Editing a helical minibinder against an ArsR-family protein

The target is a bacterial regulatory protein of the ArsR family: MLNDKNKKLLSLFSENKVLILKSLYECRENTCGCDLVATLGIPKNLVSYHLKQLREIGVVEETRCGKTKSYKIVDDEIERVGAILKIVELV

The starting design is an 86-residue minibinder: SKRKKYLEKLARKLLKKEIEKLERIAEISNSKVLRKAAKKLVKIKKKQLKNIKNYSEKELEIIVEKSIDNLKAFDLAIDTIAKVQQ

This is the structural model for those sequences.
């Protein structure tokens, strides 16, 4: 039961994680956290939470550009993320 | 025509494989969003299968082409879900 909860908490595929991944996938370039908040209409702290989880599992990388933080899908993960998004987009 | 009958047989085979893989995705995924999407797609594919004789030869070609691409994506999705959920 504890392992199931941990796996559920680490899932890529909550609604907000899917929306964040879709935005990053469509942009294909580094995206500022502020742009994600504005584009998705998701509270800033929730976007930060999901980005942290996606970084921890190696799907998203963070890059510092000056005083801002930018995010993109790790190159090796792009195809896998696209496969998941294809299922959601077909619906 | 001979070609249409061949495409019907092939489309049926591929659509059945899509349904199998989508049911697998719905079974293994911890994501409510992904399970719900996979289940909706199963319904859509079952409807296509049920109506297979109503499609034109050109429509069947499109179904076959899309199904081949979808099967590759669904296999990769299954592998990805297993890796992420470890």
């Amino acid at each position: 039961m504890l392992n199931d909860k941990n796996k559920k908490l680490l899932s890529l595929f909550s609604e907000n994680k899917v929306l964040i991944l879709k935005s990053l996938y469509e942009c294909r370039e580094n995206t500022c956290g502020c742009d994600l908040v504005a584009t998705l209409g998701i509270p800033k702290n929730l976007v930060s939470y999901h980005l942290k989880q996606l970084r921890e599992i190696g799907v998203v990388e963070e890059t510092r550009c000056g005083k801002t933080k930018s995010y993109k899908i790790v190159d090796d993960e792009i195809e896998r993320v696209g496969a998941i998004l294809k299922i959601v987009e077909l619906v | 025509s001979k070609r249409k009958k061949y495409l019907e047989k092939l489309a049926r085979k591929l659509l059945k494989k899509e349904i199998e893989k989508l049911e697998r995705i719905a079974e293994i995924s911890n994501s409510k969003v992904l399970r719900k999407a996979a289940k909706k797609l199963v319904k859509i594919k079952k409807k296509q299968l049920k109506n297979i004789k109503n499609y034109s030869e050109k429509e069947l070609e499109i179904i076959v082409e899309k199904s081949i691409d979808n099967l590759k994506a669904f296999d990769l999705a299954i592998d990805t879900i297993a890796k992420v959920q470890q």

The site is mostly helical. It takes in target residues between L10 and L21, a patch at L54, I57 and V59, and the stretch from E77 to V91, where nonpolar side chains are interspersed with charged ones. All structures and binding outcomes here are computed, and none comes from an assay. Each mutant is compared with the reference, meaning the best design so far. At first that is the starting design, which cannot be placed on the target with confidence.

1. Predicted affinity following L41Q turns out about the same. The edit trades a nonpolar side chain in binder helix 2 for a polar amide. Neither version docks reliably, so the tie says little about what this position prefers.

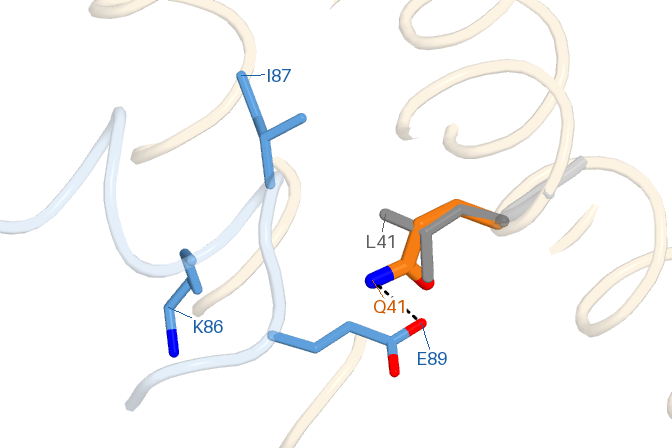
L41Q near target K86, I87 and E89, with the old binder laid onto the new pose (old side chain gray, new one orange, target residues blue). Dashes in these pictures mark polar contacts in a single prediction; the text counts only contacts that most of the models share.

2. Flag on V84N: no real change in predicted affinity. A small branched hydrocarbon in binder helix 3 becomes an amide able to hydrogen bond, but the binder still has no settled placement.

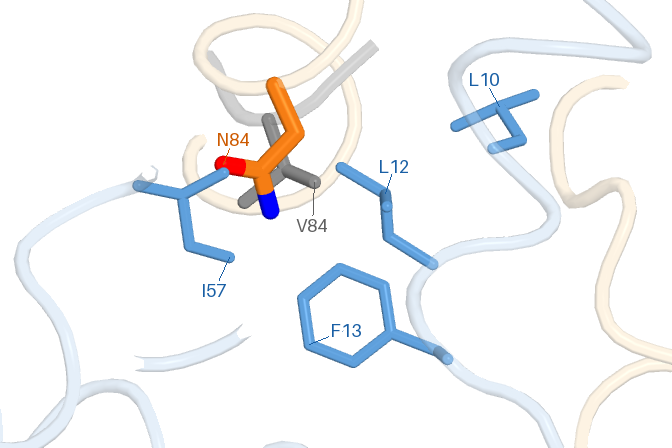
V84N with target L10, L12, F13 and I57.

3. Benchmarked against the reference, Q85P ranks about equally for predicted binding. Proline disrupts helices, but this is the binder's next-to-last residue, where fraying probably costs little. The docking stays uncertain.

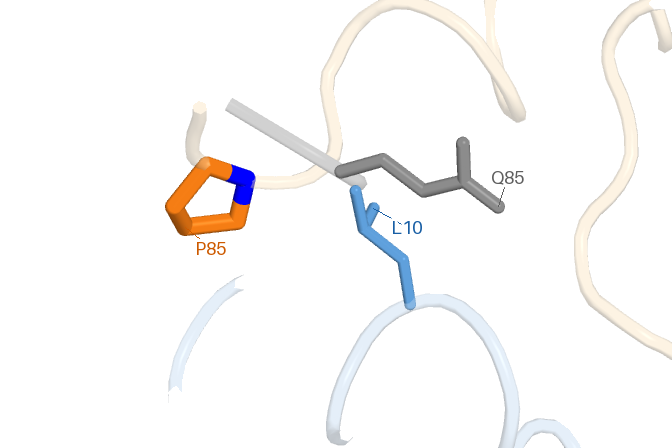
Q85P with target L10.

4. The T80D mutant is expected to lose affinity. It adds a negative charge to binder helix 3, and aspartate is both a poor helix former and costly to bury. Either could matter, though there are no dependable contacts to check.

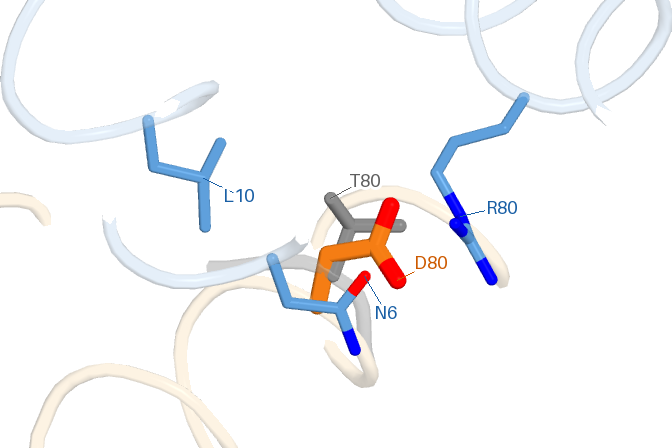
T80D near target N6, L10 and R80, with the old binder laid onto the new pose.

5. Modelled outcome of A38R: a less stable complex. A methyl group in binder helix 2 gives way to a long, charged side chain. Crowding is a possible cause, but neither design yields a trustworthy pose.

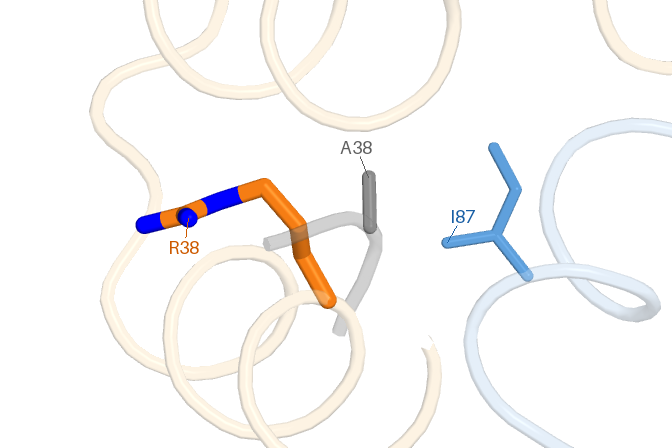
A38R with target I87.

6. A37I is predicted to impair binding. Isoleucine brings more nonpolar surface to binder helix 2, but its branched side chain needs more room and suits a helix less well than alanine. With the placement unresolved, that explanation is tentative.

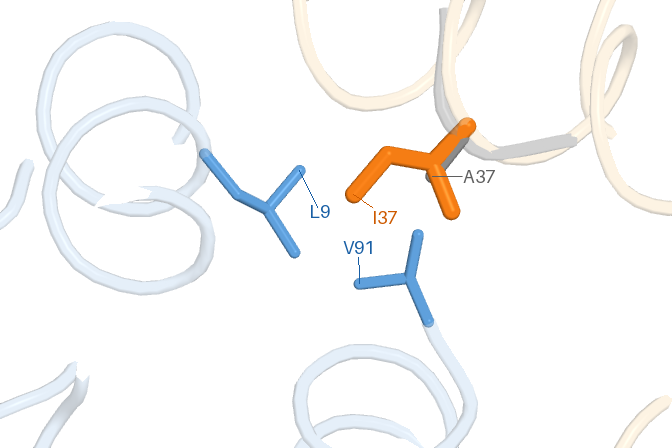
A37I near target L9 and V91, with the old binder laid onto the new pose.

7. Computed affinity following L34W turns out lower. The large, rigid indole may be harder to accommodate on binder helix 2 than leucine, although no reliable contacts show this. The starting design remains the reference.

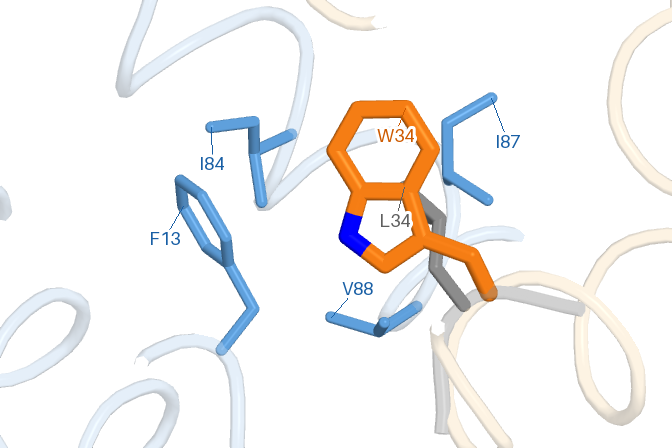
L34W with target F13, I84, I87 and V88.

8. Flag on T80L: essentially no effect on predicted affinity. The pose is still undefined. Since leucine is tolerated at this helix 3 position and aspartate is not, the earlier loss probably reflects charge or helix propensity rather than a specific need for threonine.

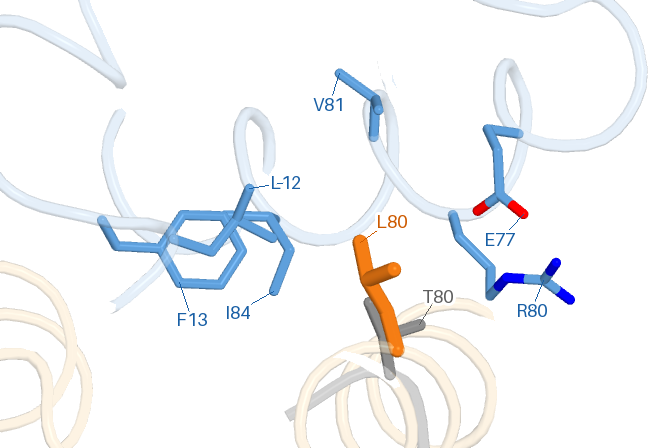
T80L with target L12, F13, E77, R80, V81 and I84.

9. Benchmarked against the reference, V84I ranks higher for predicted binding. The binder now has a credible pose, with its new isoleucine in helix 3 resting against target K17 and L21. One extra carbon plausibly helps it reach the leucine and the hydrocarbon stem of the lysine, a nonpolar contact that asparagine is poorly suited to make. V84I is carried forward in the new reference.

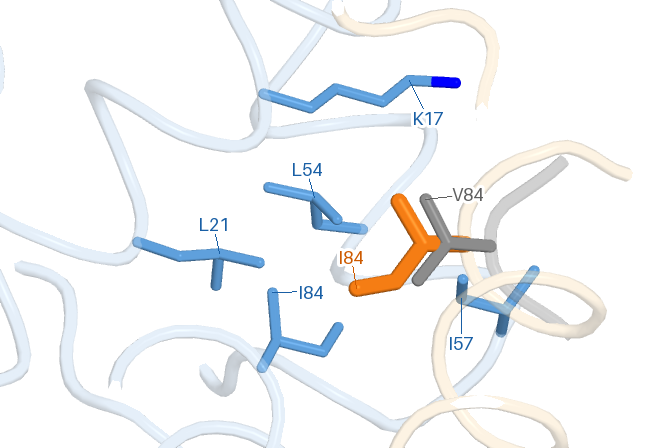
V84I among target K17, L21, L54, I57 and I84, with the old binder laid onto the new pose.

10. The A77V mutant is expected to lose affinity. In the reference, A77 of binder helix 3 nestles against target A83 and I84, and with valine the pose becomes unreliable. The helices seem to approach too closely here for two more methyl groups.

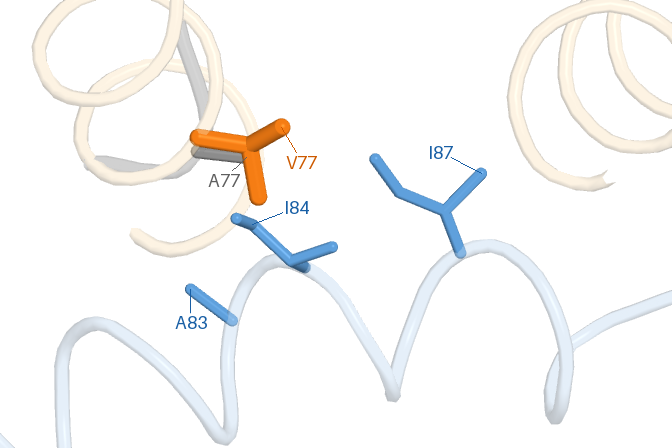
A77V with target A83, I84 and I87, with the mutant laid onto the earlier design's pose.

11. Modelled outcome of K32R: a complex about as stable as before. Binder K32, in helix 2, hydrogen bonds through its backbone to target E15, whereas arginine only grazes that residue. The positive charge is conserved, and the looser contact carries no evident cost. The reference keeps lysine.

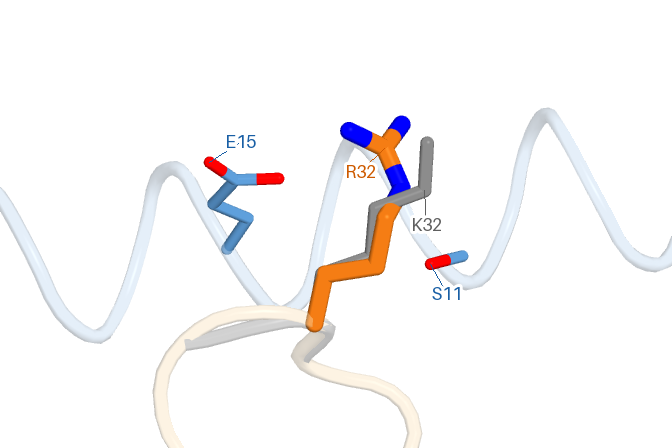
K32R with target S11 and E15.

12. V33I is predicted to improve binding. Valine at this helix 2 position lies against target E15 and V88. Isoleucine keeps the E15 contact, adds a backbone hydrogen bond to it and touches target L19 in place of V88. Nearby, binder S31 comes to rest on target S14. Because valine has the same backbone, the new bond suggests that the longer side chain reseats this end of the helix. The reference now carries V84I and V33I.

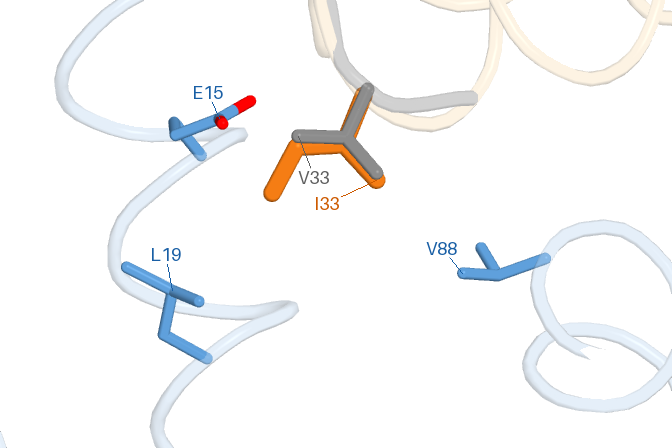
V33I with target E15, L19 and V88.

13. Predicted affinity following D69W turns out far lower. D69, in binder helix 3, only brushes target K86, yet with tryptophan the binder loses its defined placement. Removing a negative charge near the lysine or adding a bulky ring might be responsible, but so slight a contact does not explain so large a drop.

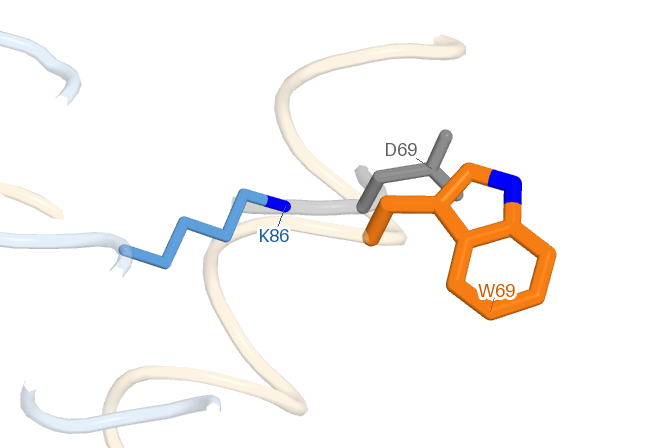
D69W with target K86.

14. Flag on K32A: little or no change in computed affinity. Alanine keeps the backbone hydrogen bond to target E15, which needs no particular side chain. With lysine, arginine and alanine all about level, positive charge at binder position 32 appears dispensable. The edit is not carried forward.

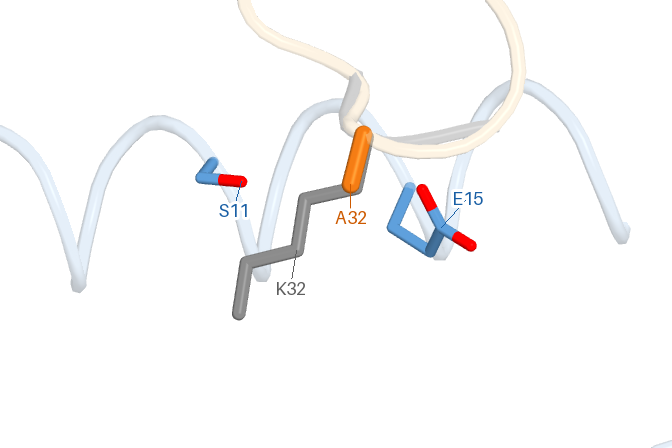
K32A with target S11 and E15.

15. Benchmarked against the reference, K40Y ranks far lower for predicted binding. K40, in binder helix 2, leans on V91 at the end of the target sequence, and the tyrosine mutant no longer docks convincingly. A flexible lysine can lay its hydrocarbon stem on valine while keeping its charge in water, which a stiff aromatic ring probably cannot imitate.

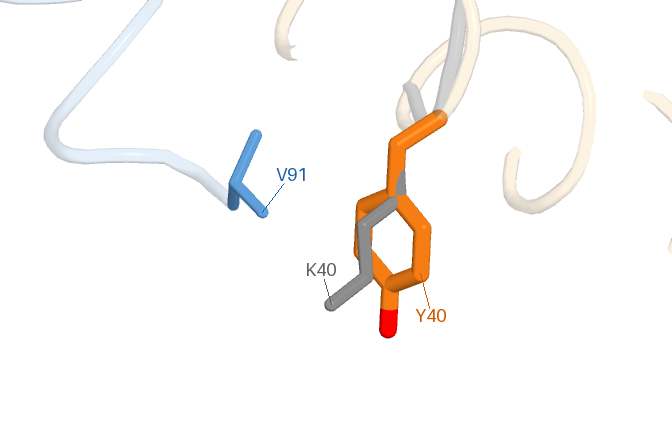
K40Y with target V91, with the mutant laid onto the earlier design's pose.

16. The S31A mutant is expected to gain a great deal of affinity. In the loop before binder helix 2, serine touches target S14, while alanine touches both S14 and V18. Binder I33 also picks up target V18 and lets go of L19. Dropping the hydroxyl likely lets the loop settle against the valine without burying a polar group. This mutant becomes the reference.

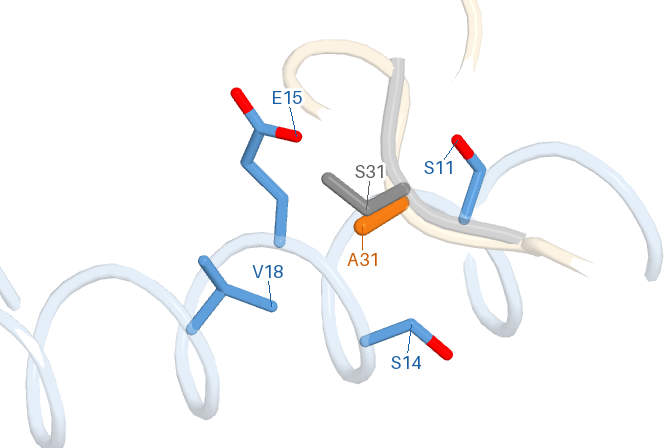
S31A with target S11, S14, E15 and V18.

The best design overall combines V84I, V33I and S31A. It has a confidently modelled interface and far better predicted binding than the start.

Its sequence is: SKRKKYLEKLARKLLKKEIEKLERIAEISNAKILRKAAKKLVKIKKKQLKNIKNYSEKELEIIVEKSIDNLKAFDLAIDTIAKIQQ

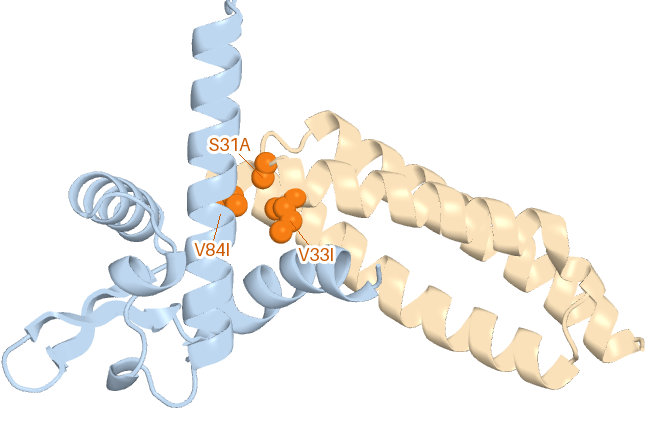
The whole final complex, with the target pale blue, the binder pale orange and the side chains that differ from the start as orange spheres.

The predictions favor a closely fitted, mostly nonpolar face built from binder helices 2 and 3 and the loop before helix 2. Around target V18, they favor alanine at binder position 31 and isoleucine at 33, alongside binder L34. Backbone hydrogen bonds link binder residues 30, 32 and 33 to target S11 and E15, and the side chain at 32 seems to matter little. At binder position 84 they favor isoleucine, which in the final model sits on target L21 and I57.

The target's last helix and tail offer a broad nonpolar surface. Binder A77, T80 and I81 cover target I84, while binder I25, A37, L41 and F74 gather around target I87, and binder K40 rests on target V91. At the edges, binder N70 hydrogen bonds to target K86, and binder K83 forms a salt bridge with target E77 despite lying near the like-charged target R80. Neither polar pairing is tested by an edit.

The predictions count most heavily against aromatic replacements for binder K40 and D69, and also against enlarging binder A77. The losses with L34W, A37I, A38R and T80D suggest avoiding extra bulk or charge at those positions too, though they arise before any reliable pose exists. What the modelled target rewards is a small adjustment in nonpolar fit, such as one carbon added or one hydroxyl removed in the right place.